Client: The target is a DNA-binding helix-turn-helix protein from Eubacteriales: MGVKNRLKEIRMREFMKNSSEFANFIGISLSTYSQIESNKQQGNIETILKISTALNRKVEDIWYLED

The starting binder is a nanobody: QVQLVESGGGLVQAGGSLRLSCAASGSISSINTMGWYRQAPGKERELVAAIIVGNGRTYYADSVKGRFTISRDNAKNTVYLQMNSLKPEDTAVYYCAASLRASLDRYWGQGTQVTVSS

In silico complex, binder last:
């Protein structure tokens, strides 16, 4: 069971922006965003809430558990 | 569940302006994001502009920044694209799209043709 996210799908399909532009839109560093999008880290709760608020989507609509 | 109807397309001279409208109906309370995409013949569909309904945040393709403005009339559930300083390369079919809050599935309108003559 692991955490997965829909950030790449949201970025590519809804916004069609590269990672740098999308991180800027969200308001976090490119380095942090890239690691979270690729699942290299999950981000702390403050960062997760910043992303959720910027996209106006619930945390559980972006992140989910998958077996 | 969501129906989108575009209007406002047409023929315009380079340097001119058009305003596109997209009226949403059906399960509109479920919409998170609305936006405009365009597709020229032989090219892939590309994002033009989008607005997040709940917080009003907007974003634009680099090619249209400073020329196009997306806005929303909350009372009419209608999104507008004000297109100024139009160029021949803006010629395309413009599609309205909406994404829901709980899913990322997109709903599309039928499209409206914008033709910019040189």
């Amino acid at each position: 069971m692991g955490v997965k996210n829909r950030l790449k799908e949201i970025r590519m399909r809804e916004f069609m922006k590269n990672s740098s532009e999308f991180a800027n839109f969200i308001g976090i560093s490119l380095s942090t965003y890239s690691q979270i999008e690729s699942n290299k880290q999950q981000g702390n709760i403050e960062t997760i809430l910043k992303i959720s608020t910027a996209l106006n989507r619930k945390v559980e609509d972006i992140w989910y558990l998958e077996d | 569940q969501v129906q989108l109807v575009e209007s406002g397309g047409g023929l315009v001279q380079a340097g001119g302006s058009l305003r596109l409208s997209c009226a949403a109906s059906g399960s509109i309370s479920s919409i998170n994001t609305m936006g405009w995409y365009r597709q020229a013949p032989g090219k892939e569909r590309e994002l033009v502009a989008a607005i997040i309904v709940g917080n009003g945040r907007t974003y634009y393709a680099d090619s249209v920044k400073g020329r196009f403005t997306i806005s929303r009339d909350n009372a009419k559930n209608t999104v507008y694209l004000q297109m100024n300083s139009l160029k021949p390369e803006d010629t395309a079919v413009y599609y309205c799209a909406a994404s829901l809050r709980a899913s990322l599935d997109r709903y599309w309108g039928q499209g409206t043709q914008v033709t910019v003559s040189s």

How does it sit?

Consultant: Every structure and change in binding here is computed, not measured. Numbering runs sequentially along each chain, without an antibody scheme. The binder's CDR1 meets target Leu55, Asn56 and Arg57, while CDR2 lies against target Lys17, Phe25 and the stretch from Thr53 to Asn56. CDR3 reaches the target helix bearing Ile10 and Glu14, and its backbone hydrogen-bonds to target Arg57. Framework residues Tyr37 and Leu47 cover target Glu14 through Met16.

Client: Binder Ser99 hydrogen-bonds to target Glu14, and the Arg101 backbone to target Arg57. Is a variant with Ser99Gly and Arg101Phe a stronger binder?

Consultant: No, it is predicted to be weaker than the parent, meaning the best design so far. No reliable pose emerges. Losing the serine hydroxyl may matter, but either edit could be responsible.

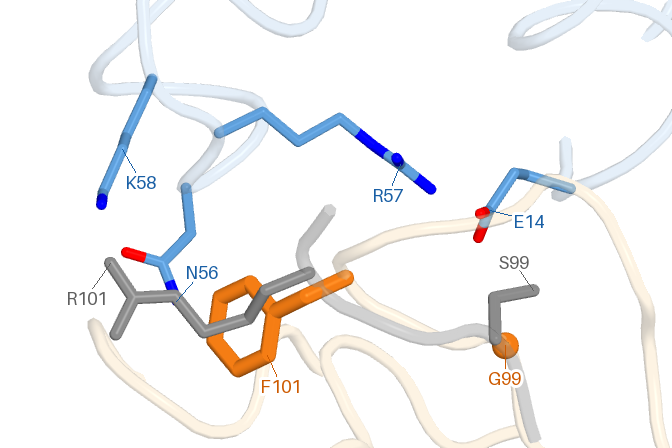
Ser99Gly and Arg101Phe near target Glu14 and Arg57, with old side chains gray, new ones orange and target residues blue. These views use one predicted model apiece and draw its polar contacts as dashes; a bond that most other predictions lack is treated as absent in the text.

Client: Binder Asn32 hydrogen-bonds to target Leu55 and Asn56, Thr33 grazes target Glu14 and Arg57, and Asn55 bonds to the target backbone at Thr53 and Ala54. Do Asn32Lys, Thr33Ile and Asn55Met disrupt association?

Consultant: Yes, predicted association is severely disrupted, and the binder's placement becomes uncertain. Lost asparagine hydrogen bonds are a plausible cause, though the edits aren't separated.

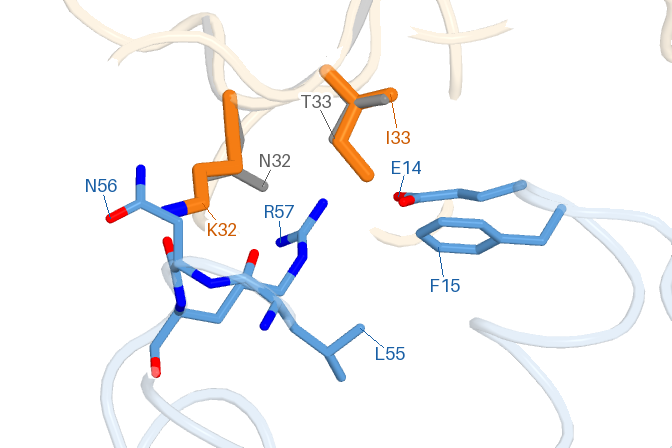
Asn32Lys and Thr33Ile, laid onto the parent's pose, near target Glu14, Leu55 and Asn56.

Client: The binder's own Arg57 rests on target Phe25 and Ala54, hydrogen-bonding to the Phe25 backbone. If Arg57Val were the only difference, would binding stay the same?

Consultant: No, it is expected to decrease. There is no dependable pose, but valine is probably too short for those contacts, and its side chain cannot donate a hydrogen bond.

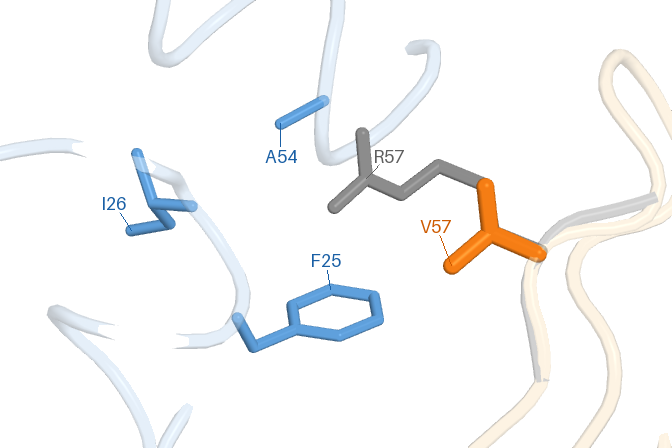
Arg57Val, laid onto the parent's pose, near target Phe25 and Ala54.

Client: Binder Arg106 bonds to the backbone of target Arg13, close to its positive charge, and Arg101 has its backbone bond to target Arg57. Do Arg101Gly and Arg106Lys make the binder less effective?

Consultant: No, it is modelled as about equally effective, so the parent stays. Both positions keep their bonds, the like charges are no longer close, and binder Ala50 meets target Phe15. Binder Asn32 and Ser103, however, lose bonds to target Asn56 and Arg57 respectively, so gains and losses may cancel.

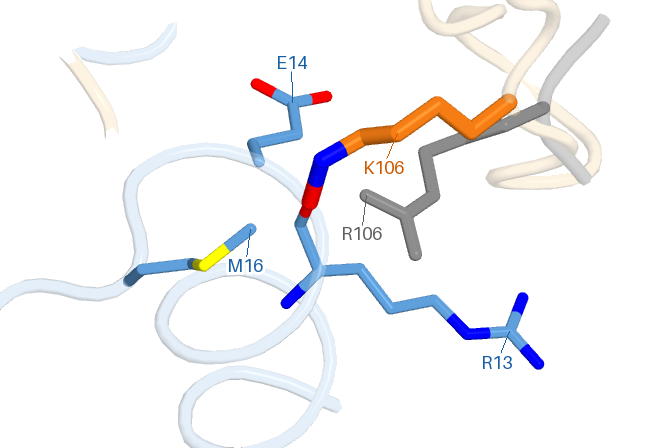
Arg106Lys beside target Arg13, Glu14 and Met16.

Client: Binder Asn55 bonds to the target backbone, Tyr59 leans on target Lys17, and Ser99 bonds to target Glu14. How do Asn55Gly, Tyr59Arg and Ser99Asn rate: helpful, harmful or neutral?

Consultant: Harmful, by prediction, with no settled pose. Arginine near target Lys17 might be repelled, but the other edits also alter hydrogen-bonding residues.

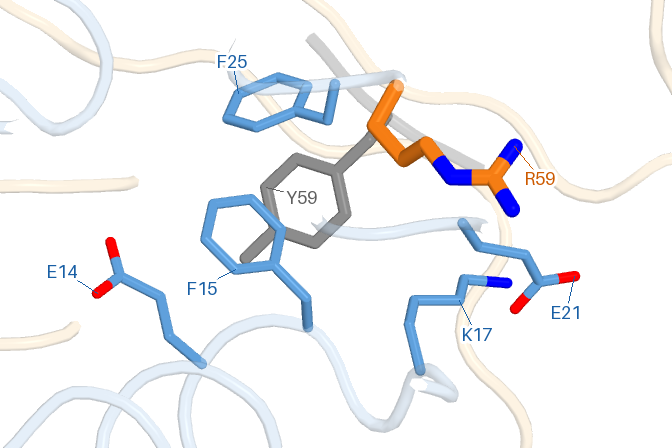
Tyr59Arg among target Phe15, Lys17, Glu21 and Phe25.

Client: Binder Ala50 and Val53 make no consistent target contact. What's the likely effect of Ala50Ile with Val53Ile?

Consultant: A predicted gain in binding, and both edits enter the parent. Ile50 nestles against target Glu14 and Phe15, and binder Arg57 adds a bond to the target's Ala54 backbone. Ile53 has no steady contact. The larger hydrophobic side chain at 50 plausibly fills a gap, though this trial doesn't isolate it.

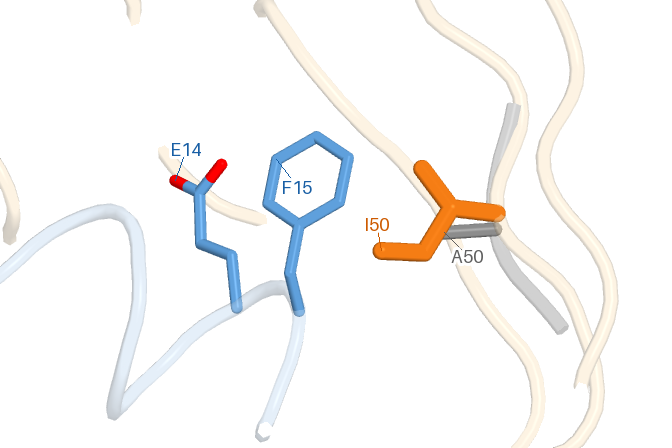
Ala50Ile beside target Glu14 and Phe15.

Client: Binder Ser99 bonds to target Glu14, and Leu104 lies against target Arg6, Glu9 and Ile10. Does Ser99Leu with Leu104Phe bind more strongly than this parent?

Consultant: No, its computed binding is weaker. Leu99 touches target Arg13 and Glu14 without the hydrogen bond, and Phe104 additionally reaches target Arg57. Binder Ile50 loses target Glu14, and binder Arg57 loses its bond to target Ala54. The added bulk may unsettle the surrounding fit.

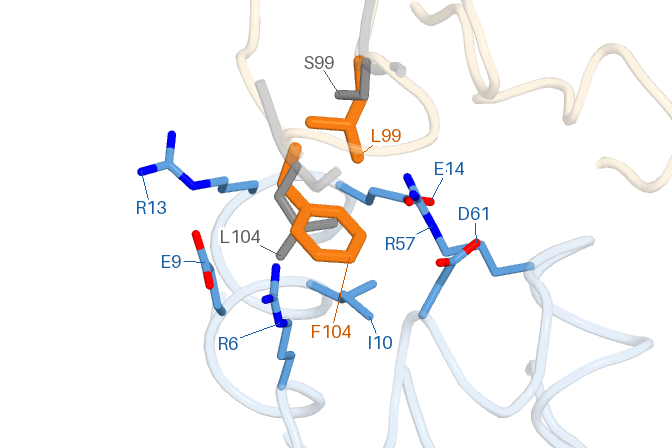
Ser99Leu and Leu104Phe near target Arg6, Ile10, Glu14 and Arg57.

Client: Binder Ile50 contacts target Glu14 and Phe15, and the Arg101 backbone holds target Arg57. Do Ile50Ala and Arg101Ala disrupt association?

Consultant: Yes, association is predicted to suffer. Ala101 keeps the backbone bond, but Ala50 falls out of contact, and binder Asn32 loses its bond to target Asn56. That fits a useful role for Ile50, although the edit at 101 may share the blame.

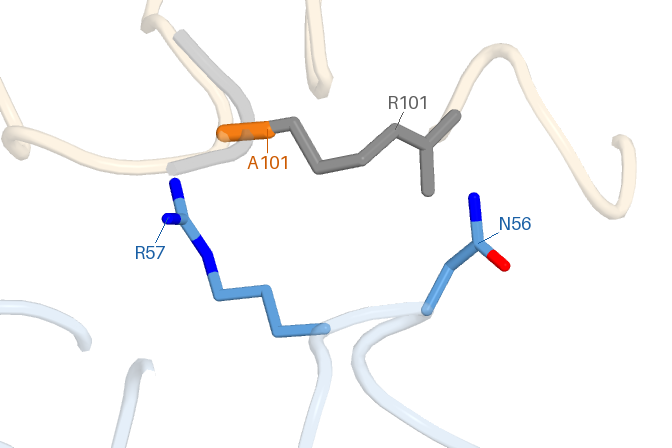
Arg101Ala beside target Asn56 and Arg57.

Client: Binder Gly54 brushes target Asn56, Asn55 bonds to the target's Thr53 backbone, and Thr58 brushes target Phe25. With only Gly54Ala, Asn55Leu and Thr58Asp, would binding remain the same?

Consultant: No, it is expected to increase, and all three are carried forward. Binder Leu55 gives up the hydrogen bond and rests against target Asn56, while Ala54 and Asp58 remain marginal contacts. Packing may be worth more here than the polar bond, but no single edit can take the credit.

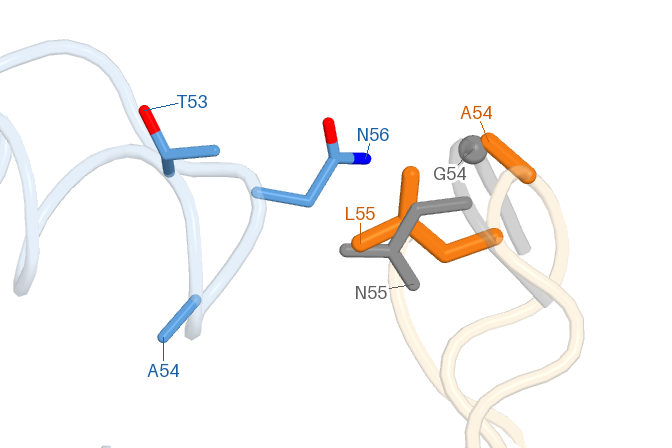
Asn55Leu and Gly54Ala near target Thr53, Ala54 and Asn56.

Client: Binder Ala102 only just reaches target Asp61. Does Ala102Tyr make the binder less effective?

Consultant: Yes, far less effective in the prediction, with no trustworthy pose. This turn of CDR3 may lack room for an aromatic ring.

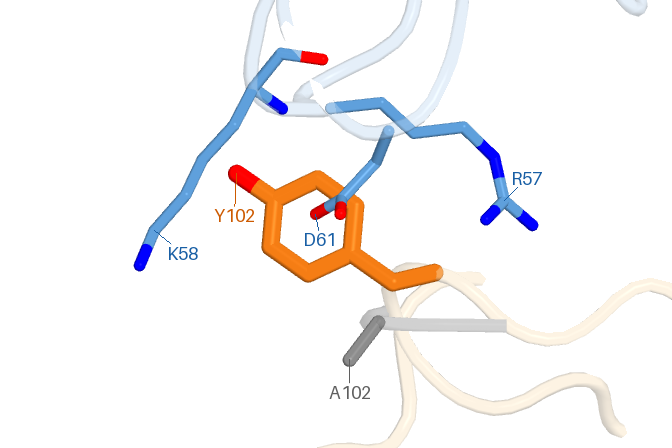
Ala102Tyr, laid onto the parent's pose, near target Arg57, Lys58 and Asp61.

Client: Binder Ser99 now bonds to target Glu14 and Arg57, and the Leu100 backbone to that same arginine. Does Ser99Asn with Leu100Arg help, hurt or do neither?

Consultant: It hurts predicted binding greatly. Asn99 still touches target Glu14 but makes neither bond, while Arg100 keeps the backbone bond. Binder Arg101 gains packing against target Arg57, and Leu104 slips off target Ile10. The lost serine bonds could explain it, as could extra positive charge near the target's arginine.

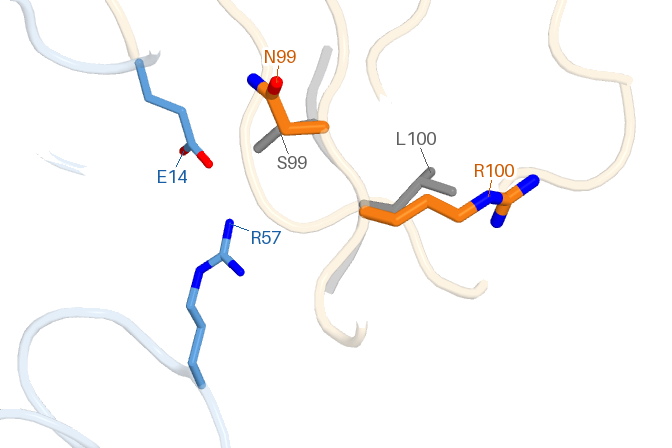
Ser99Asn and Leu100Arg beside target Glu14 and Arg57.

Client: Binder Ser103 also bonds to target Arg57 through its backbone. What is Ser103Thr likely to do?

Consultant: No real change is predicted, and the parent keeps serine. Threonine preserves the bond, presumably because an added methyl group leaves the backbone undisturbed.

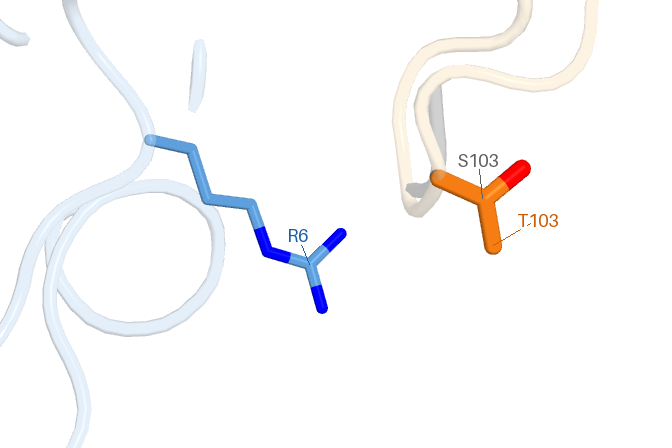
Ser103Thr beside target Arg6.

Client: Binder Arg101 still has its backbone bond to target Arg57. Is the variant with Arg101Gly alone stronger than the parent?

Consultant: No, it is computed to be weaker. The bond survives, while binder Tyr59 loses contact with target Phe15. The local contacts don't explain the result. Glycine may loosen the loop, a cost that Arg106Lys or the different parent could have masked in the earlier trial.

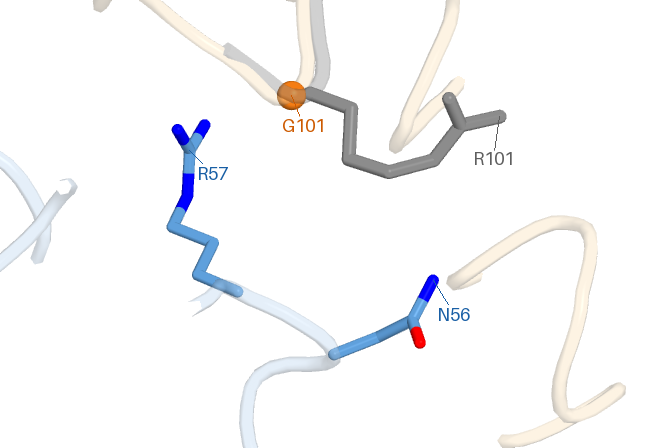
Arg101Gly beside target Asn56 and Arg57.

Client: Binder Asn32 bonds to the target's Leu55 backbone and to target Asn56, which the binder's own Leu55 also touches. Do Asn32Ile and Leu55Val disrupt association?

Consultant: Yes, modelled association is badly disrupted, leaving no convincing pose. Isoleucine cannot replace the amide's hydrogen bonds, and valine has less reach than leucine. Both trials replacing Asn32 also change binder position 55, so its importance remains an inference.

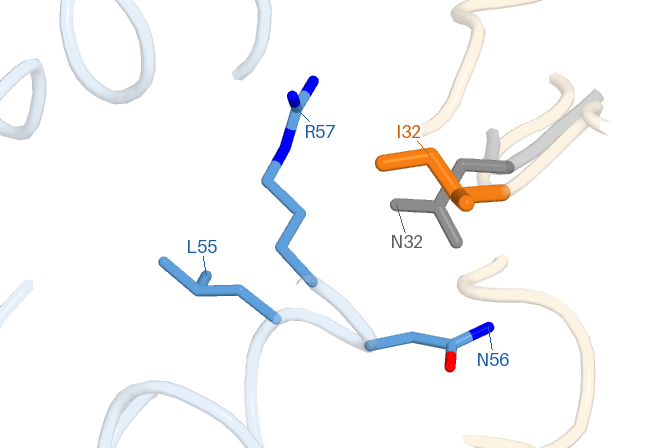
Asn32Ile near target Leu55, Asn56 and Arg57.

Client: Binder Leu104 sits against target Arg6, Glu9 and Ile10. If Leu104Tyr were the only edit, would binding be unchanged?

Consultant: No, it is predicted to fall sharply, and the binder cannot be placed reliably. Leucine probably suits target Ile10 and the carbon stems of its charged neighbors better than a bulky ring with a polar tip. Phenylalanine here was also part of a losing variant.

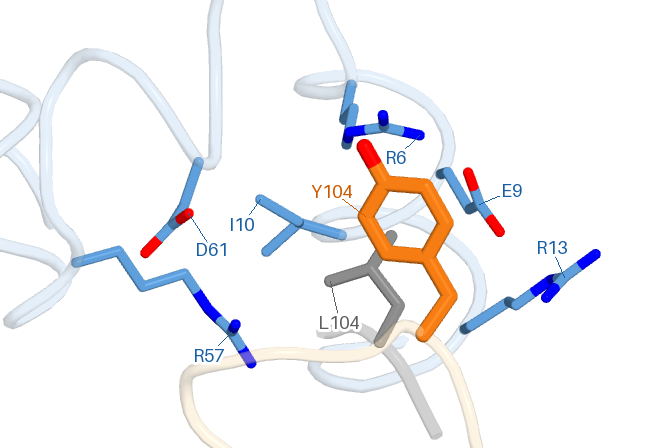
Leu104Tyr, laid onto the parent's pose, near target Arg6, Glu9 and Ile10.

Client: Binder Tyr59 contacts target Phe15, Lys17 and Phe25. Does Tyr59Ala render the binder less effective?

Consultant: No, it is predicted to be far more effective, and this becomes the parent. Ala59 retains only the contact with target Phe25, but the backbone of binder Tyr60 now hydrogen-bonds to target Lys17. Removing the ring probably lets the lysine reach that backbone, so a side chain with many contacts can still be in the way.

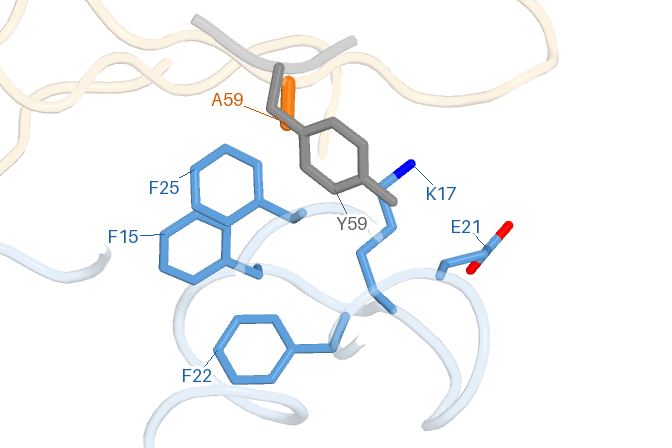
Tyr59Ala among target Phe15, Lys17 and Phe25.

Client: Which design is best overall?

Consultant: The one carrying Ala50Ile, Val53Ile, Gly54Ala, Asn55Leu, Thr58Asp and Tyr59Ala. It has a confidently modelled interface and far better predicted binding than the start: QVQLVESGGGLVQAGGSLRLSCAASGSISSINTMGWYRQAPGKERELVAIIIIALGRDAYADSVKGRFTISRDNAKNTVYLQMNSLKPEDTAVYYCAASLRASLDRYWGQGTQVTVSS

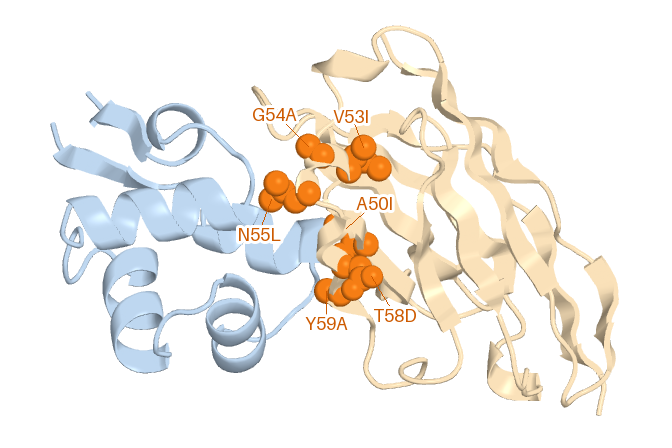
The final complex, with the target pale blue, the binder pale orange and side chains that differ from the start as orange spheres.

Client: What does this target want from a binder?

Consultant: The predictions favor hydrophobic cover for target Phe15, Met16 and Phe25, supplied by binder Tyr37, Leu47, Ile50 and Ile52, with a small alanine at 59 leaving the Tyr60 backbone open to target Lys17. They favor the long, hydrogen-bonding arginine at binder position 57 and, on evidence from combined edits, leucine at 55.

They also favor keeping compact polar residues at the hydrogen-bonding sites, though no trial isolates them: binder Asn32 for target Leu55 and Asn56, and binder Thr33 and Ser99 for target Glu14. CDR3 holds target Arg57 through its backbone at 100, 101 and 103, and does best with arginine at 101, serine or threonine at 103, and leucine at 104. The predictions argue against tyrosine at binder positions 102 and 104, shortening binder Arg57, and, less certainly, replacing Asn32 or Ser99.